Engineer: The target is restriction endonuclease subunit S from Enterobacter hormaechei, or possibly one domain of it: MVPNGWSLVKLGDILTLGSGDTKPDDLQKEYSDDSPYPVYGGNNIMGYSSQKNSSDSVILIGRVGEYCGVTRYIDKACWITDNALYTKKVSSEIDKEYLVSKLKKFDLSRLRNKGGQPLVSQKPIYAVKLPMPPSQNNAKSPKSSPLGIKRLPPPSV

The starting minibinder is: NEEIEMLEKMMDILELAISDFLEKVVNKAAELSGGSSSGSYYDDDGIEFIYRNMEYLTPEEREEGIQMYELKTKIKKRLNELREEARAQ

Computed backbone of the complex, before any changes:
Amino acid sequence: MVPNGWSLVKLGDILTLGSGDTKPDDLQKEYSDDSPYPVYGGNNIMGYSSQKNSSDSVILIGRVGEYCGVTRYIDKACWITDNALYTKKVSSEIDKEYLVSKLKKFDLSRLRNKGGQPLVSQKPIYAVKLPMPPSQNNAKSPKSSPLGIKRLPPPSV
Amino acid sequence: NEEIEMLEKMMDILELAISDFLEKVVNKAAELSGGSSSGSYYDDDGIEFIYRNMEYLTPEEREEGIQMYELKTKIKKRLNELREEARAQ
């Protein structure tokens, strides 16, 4: 049941995904001034590089491996490997941080294949429908508590 | 910008085809290995994923996967070149 004024939104209607690139050849374990850019694999940071292939804010989703489906918001220059999917485009009516909170609550790891190596494919992600509040002609709608604790909107009712 | 838009659309189609192909590979490996395939390697590139599962793929499937990843690389390289040229103008 979707609350009054809310609608079910199909992810394929509000975002486009791509995958990253082969990991850089100068991957280092530790951050340094010469290797400042985090390299994101199928999980969090796997190392640092002097190279970047993303400078925009993106939603990053583990594609292959034990942590496939794990979802993060990345708001800094980085390198995204082929083991991760990322949002190439998100509808301007949707706040990316709010969307990340909804995706974390849904838990995209539920979409992984039913055997063999862990993998989350693009088509099942595009088919996900999330209850979303009404648009206000403004892309930002997250709410936070006065204590700095981010308050998540209710998932679905 | 017309070439950029066309290549971006081609990349979108290719990304879906690669996603479908990887799912097929995983399913075939699981079925043909009786569920004993241990293919979970951190941060493998997609081509490495094909090579680790080669025994479950026909020669045609192996070539299809390799060609898709090679095309992805070519399109990304061309897009980067075009975007740099547009920025310099």
């Amino acid at each position: 049941m979707v609350p009054n004024g809310w609608s079910l939104v199909k992810l394929g209607d509000i975002l486009t995904l791509g995958s990253g690139d082969t990991k850089p050849d100068d991957l280092q374990k530790e951050y340094s001034d010469d290797s400042p850019y985090p390299v994101y694999g199928g999980n969090n940071i796997m190392g640092y590089s002097s190279q970047k292939n993303s400078s925009d804010s993106v939603i990053l989703i583990g594609r292959v491996g034990e942590y496939c489906g794990v979802t993060r918001y990345i708001d800094k220059a980085c390198w995204i490997t082929d083991n991760a999917l990322y949002t190439k485009k998100v509808s301007s009516e949707i706040d990316k941080e709010y969307l990340v909170s909804k995706l974390k609550k849904f838990d995209l790891s539920r979409l992984r294949n039913k055997g063999g190596q862990p993998l989350v494919s693009q088509k099942p992600i595009y088919a996900v429908k999330l209850p979303m509040p009404p648009s206000q002609n403004n892309a930002k709608s997250p709410k936070s508590s006065p204590l700095g604790i981010k308050r998540l909107p209710p998932p679905s009712v | 910008n017309e070439e950029i838009e066309m290549l971006e659309k081609m990349m979108d189609i290719l990304e879906l085809a690669i996603s479908d192909f990887l799912e097929k590979v995983v399913n075939k490996a699981a079925e043909l290995s009786g569920g004993s395939s241990s293919g979970s390697y951190y941060d493998d590139d997609g081509i490495e994923f094909i090579y680790r599962n080669m025994e479950y793929l026909t020669p045609e499937e192996r070539e299809e996967g390799i060609q898709m990843y090679e095309l992805k690389t070519k399109i990304k390289k061309r897009l980067n070149e075009l975007r740099e040229e547009a920025r310099a103008q």

Where do they meet?

Analyst: The binder's first helix runs along target Gly18, Ser19 and Lys88 and the stretch from Asn113 to Tyr126. A loop and the start of its second helix meet target Asp82 and Asn83, while its third helix reaches target Ser19 to Asp21. All structures and binding effects here are computed and would need checking by experiment.

Engineer: The start is our reference, so what about E15P+A30T+K76R? Binder Glu15 hydrogen-bonds to target Ser19, binder Ala30 grazes target Gly115 and Gly116, and binder Lys76 forms a salt bridge with target Asp21.

Analyst: Predicted affinity falls sharply, and no reliable pose emerges. Proline removes the glutamate's hydrogen bonds and tends to break helices, making it the likeliest of the three causes.

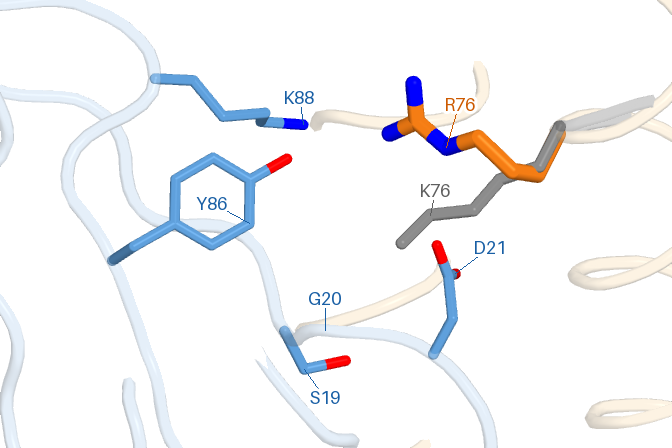
K76R on the reference pose, with the old side chain gray, the new one orange, and target residues including Ser19, Asp21 and Lys88 blue. Each close-up shows one of several predicted models, with close polar atoms joined by dashes; some don't hold up in repeat predictions, and the text doesn't count them.

Engineer: And D43E+D45E+K72Y? Binder Asp43 touches target Lys23 and Met46, and binder Asp45 touches target Thr22. Binder Lys72 bonds to target Ser19, Gly20 and Asp82, close to the target's positive Arg63.

Analyst: That variant scores below the reference. Binder Glu43 now bonds to target Asn43, Asn44 and Asn83, but binder Glu45 and Tyr72 only brush the surface. The lost lysine bonds or the rearranged loop contacts could be responsible.

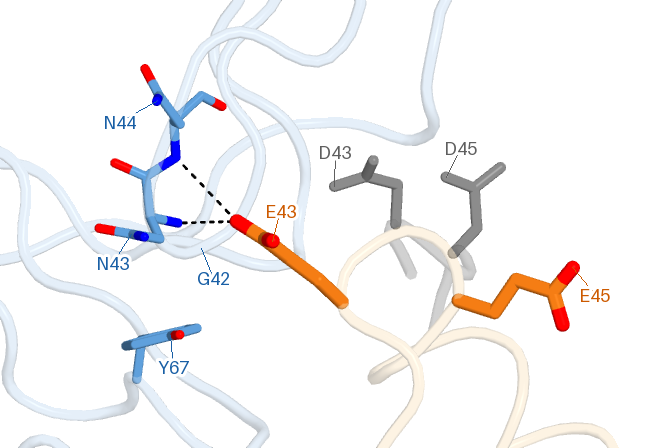
D43E+D45E near target Asn43, Asn44 and Tyr67, with the old binder overlaid on the new pose.

Engineer: What about Y42D+K72L? Binder Tyr42 only skims target Glu66 and Asn83, and Lys72 has those same bonds.

Analyst: It is a better predicted binder and becomes the reference. Binder Asp42 makes a backbone hydrogen bond to target Asn83, while binder Leu72 hardly reaches target Ser19. The lysine's bonds are therefore dispensable here, perhaps offset by the new loop contact or by removing a positive charge near target Arg63.

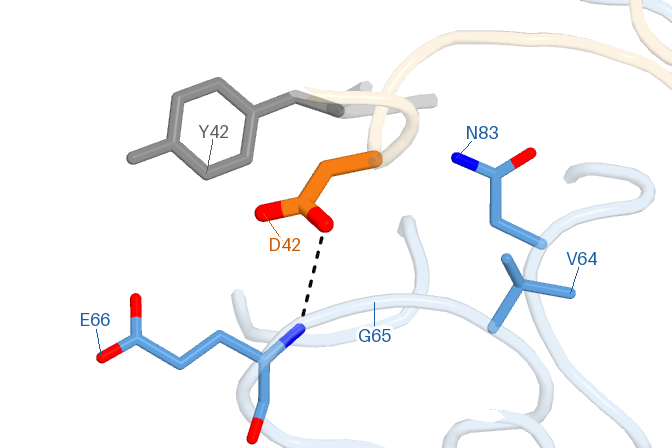
Y42D beside target Gly65, Glu66 and Asn83.

Engineer: How does D12N+D45E fare? Binder Asp12 has a salt bridge with target Lys88, and binder Asp45 hydrogen-bonds to target Thr22.

Analyst: Predicted affinity rises, so both swaps join the reference. Binder Asn12 hydrogen-bonds to target Lys88, and binder Glu45 has no lasting contact. The pose shifts, bringing binder Tyr41 against target Gly65 and binder Ile47 against target Asp82. That reseating may matter more than either new side chain.

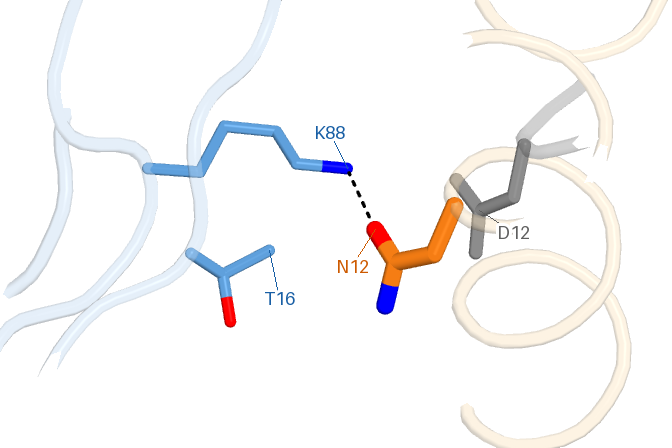
D12N beside target Thr16 and Lys88.

Engineer: What happens with G46A+Y51F+R87K? Binder Gly46 lightly touches target Val64 and Asn83, binder Tyr51 grazes target Asp82, and binder Arg87 has no regular partner.

Analyst: It scores far below the reference, with no dependable pose. These light contacts explain little, though glycine may allow a close approach or backbone shape that alanine hinders.

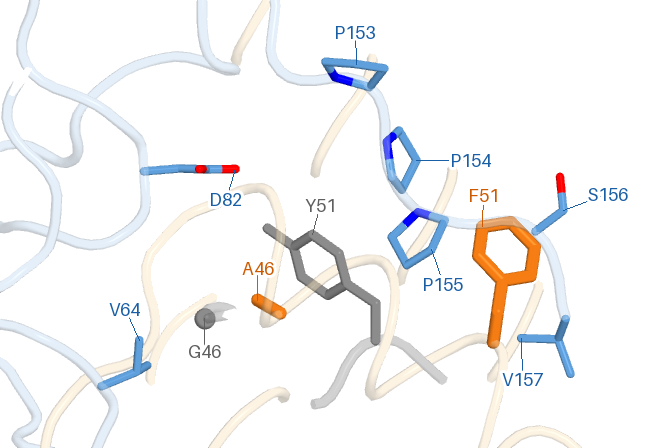
Y51F+G46A on the reference pose, near target Val64, Asp82 and Pro153 to Val157.

Engineer: And M11Y+V26Y+R52S? Binder Met11 rests against target Lys88, binder Val26 against target Gly116 and Gln117, and binder Arg52 makes no stable contact.

Analyst: The variant is expected to be a much weaker binder and cannot be placed with confidence. A bulky ring may crowd the target loop that valine fits against, but the swaps cannot be separated.

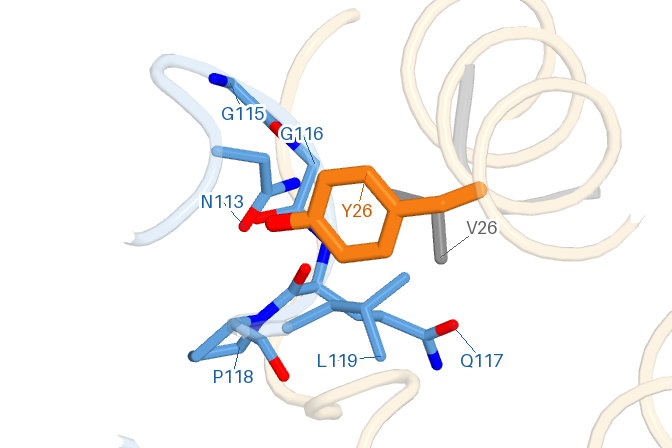
V26Y on the reference pose, beside target Asn113 and Gly115 to Leu119.

Engineer: What about A17D+M54A? Neither binder residue holds on to the target.

Analyst: Predicted affinity falls steeply. The pose shifts, and neither replacement finds a partner, so their contacts offer no explanation. Adding a charge and removing hydrophobic bulk might disturb the binder's own helix packing.

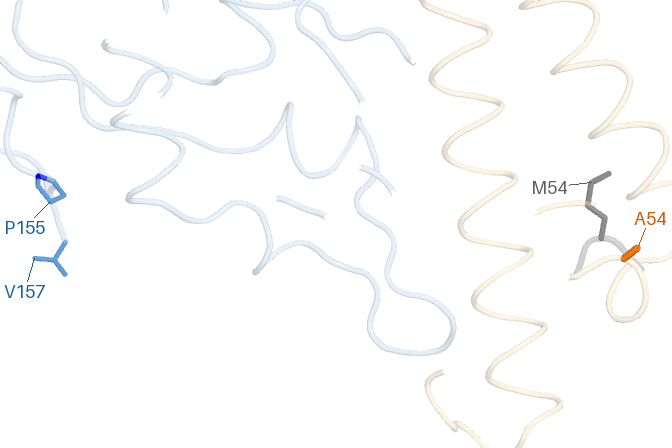
M54A near target Pro155 and Val157.

Engineer: And E15V+E55R? Binder Glu15 lies against target Gly18 and hydrogen-bonds to target Ser19, while binder Glu55 has no consistent contact.

Analyst: This is a far poorer predicted binder, without a trustworthy pose. Valine cannot make the glutamate's hydrogen bonds and suits helices less well, although the charge reversal at binder position 55 could contribute.

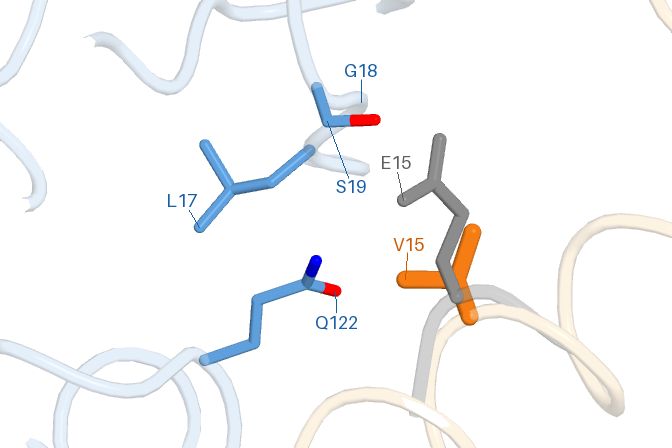
E15V on the reference pose, beside target Gly18, Ser19 and Gln122.

Engineer: How about I13K+L16P+I47L? Binder Ile13 has no steady partner, and binder Leu16 sits against target Lys123 and Tyr126. Binder Ile47 contacts target Arg63, Val64, Asp82 and Asn83.

Analyst: It scores below the reference. Binder Pro16 keeps target Lys123 but loses Tyr126, and neither binder Lys13 nor Leu47 engages the target. Proline plausibly distorts the first helix while giving up hydrophobic contact.

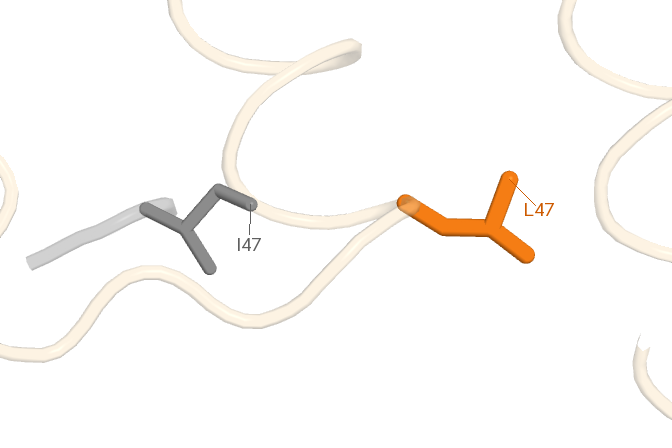
I47L, with the old binder overlaid on the new pose and no target residue near enough to draw.

Engineer: What does M11H+V26M do? Binder Met11 again starts against target Lys88, and binder Val26 against target Gly116 and Gln117.

Analyst: Predicted affinity falls. Binder His11 adds a hydrogen bond to target Lys88, and binder Met26 trades target Gly116 for Leu119. As with tyrosine, a larger side chain may fit this loop less well than valine, though both variants also change binder Met11.

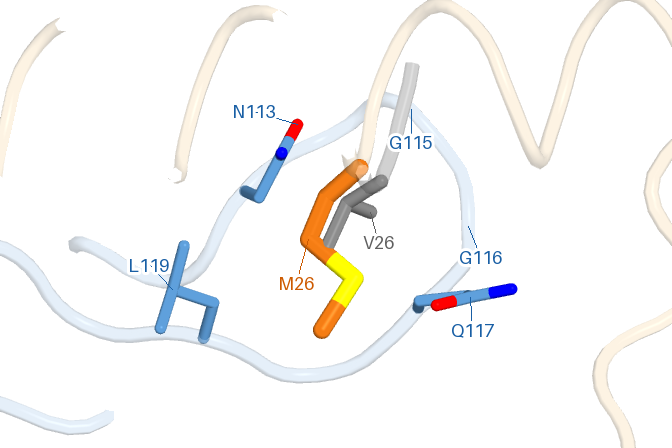
V26M beside target Gly116, Gln117 and Leu119.

Engineer: And L22W+Y41F? Binder Leu22 just brushes target Arg63 and Leu119, while binder Tyr41 lies against target Gly65, Gln117 and Pro118.

Analyst: That one is expected to be a much weaker binder. Binder Trp22 presses against target Arg63, Val64 and Leu119, but binder Phe41 retains only target Gln117, and binder Ile47 loses its backbone bond to target Asn83. Tryptophan may fill space at its neighbours' expense, or the tyrosine hydroxyl may be missed.

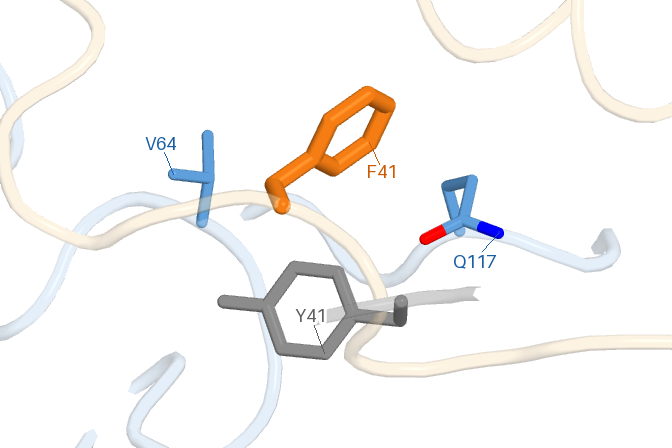
Y41F near target Val64 and Gln117, with the old binder overlaid on the new pose.

Engineer: What about I47L+F49I+L72K? Binder Ile47 still contacts target Arg63, Val64, Asp82 and Asn83. Binder Phe49 leans on target Gln117, and binder Leu72 skims target Ser19.

Analyst: It scores above the reference and replaces it. In a shifted pose, binder Lys72 regains its bonds to target Ser19, Gly20 and Asp82, binder Ile49 meets target Val64, and binder Leu47 has no stable contact. Binder Glu15 exchanges its target Ser19 bonds for a salt bridge with target Lys88. Since removing this lysine also accompanied a gain, its value probably depends on the surrounding residues.

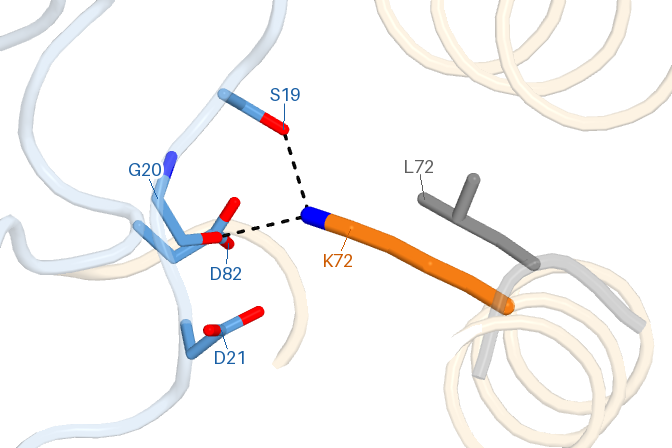
L72K beside target Ser19, Gly20, Asp21 and Asp82.

Engineer: And D44F+G46P? Binder Asp44 hydrogen-bonds to target Gln117 and, through its backbone, Asn83. The backbone of binder Gly46 bonds to target Asp82.

Analyst: Predicted affinity falls a long way. Binder Phe44 keeps only the backbone bond. Binder Pro46 touches target Arg63, Val64, Asp82 and Asn83 but has no amide hydrogen to donate, and binder Ser40 loses its hold on target Gly65, Glu66 and Pro118. Added bulk probably unseats the binder's loop.

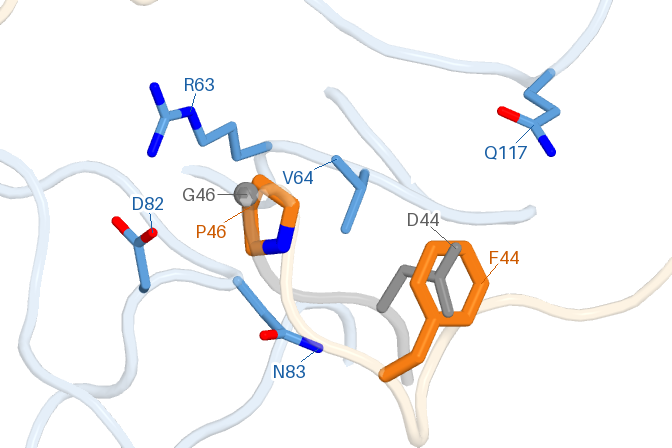
G46P+D44F among target Arg63, Val64, Asp82, Asn83 and Gln117.

Engineer: How does N27H+G39L do? Binder Asn27 grazes target Asn113 and Gly115, and binder Gly39 grazes target Gln117 and Pro118.

Analyst: It is a much poorer predicted binder. Both replacements remain marginal contacts, while binder Val26 loses target Gly116 and binder Ser40 loses target Gly65. The binder's loop may need glycine's flexibility, but the contacts hardly account for so large a drop.

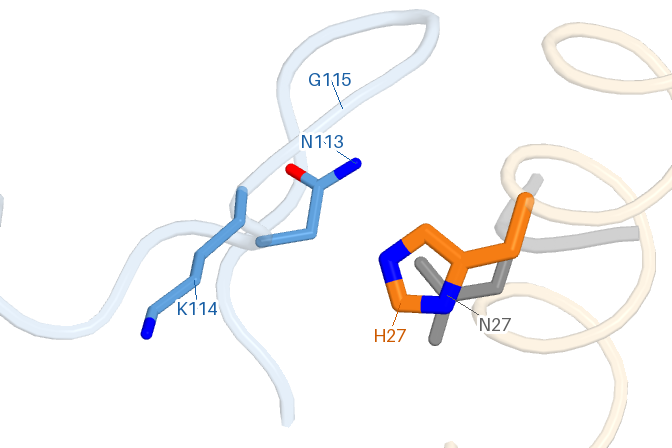
N27H beside target Asn113, Lys114 and Gly115.

Engineer: And N12R+E15M+I49T? Binder Asn12 and Glu15 both bond to target Lys88, and binder Ile49 rests against target Val64.

Analyst: The variant scores far below the reference and yields no credible pose. Target Lys88 would face a like charge and lose its acidic partner, while threonine offers target Val64 less hydrophobic surface. Any of these could contribute.

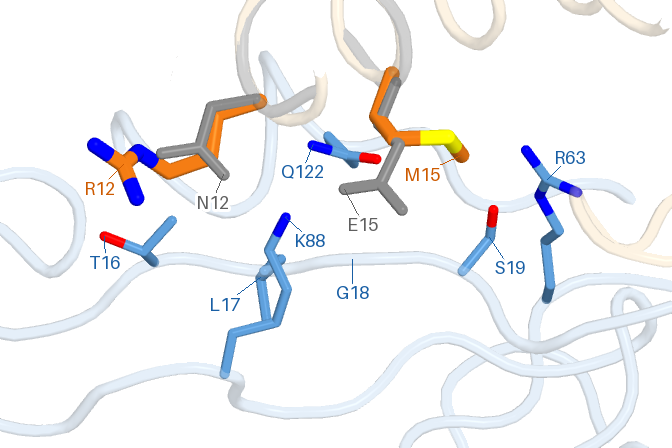
E15M+N12R on the reference pose, near target Gly18, Ser19 and Lys88.

Engineer: Which design comes out best?

Analyst: The one carrying D12N+Y42D+D45E+I47L+F49I, with binder Lys72 restored. It has a confidently predicted interface and is expected to be a much stronger binder than the start: NEEIEMLEKMMNILELAISDFLEKVVNKAAELSGGSSSGSYDDDEGLEIIYRNMEYLTPEEREEGIQMYELKTKIKKRLNELREEARAQ

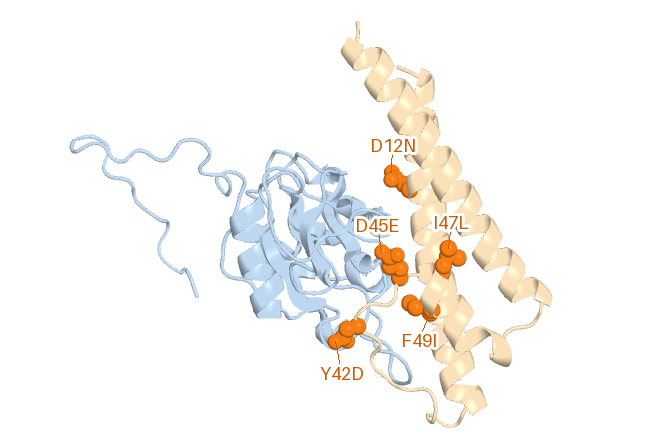
The final complex, with the target pale blue, the binder pale orange, and side chains that differ from the start as orange spheres.

Engineer: So what does this target want from a binder?

Analyst: On the binder's first helix, the predictions favor polar Asn12 and acidic Glu15 facing target Lys88, hydrophobic Leu16 against target Tyr126, and compact Val26 against target Gly116 and Gln117. Binder Ser19 adds a hydrogen bond to target Gln122.

Around the binder's loop, they favor Tyr41 against target Gln117, Asp42 and Asp44 with backbone bonds to target Asn83, tiny Gly46 beside target Asp82, and hydrophobic Ile49 on target Val64. On its third helix, Tyr69 and Lys76 engage target Asp82 and Asp21 respectively, while Lys72 suits the final pose without being essential.

They disfavor proline in the first helix, replacing binder Glu15, enlarging binder Gly39, Gly46, Leu22 or Val26, and placing positive charge beside target Lys88. Swaps away from the interface are not automatically safe either. Every variant combines swaps, so each single-position preference remains an inference.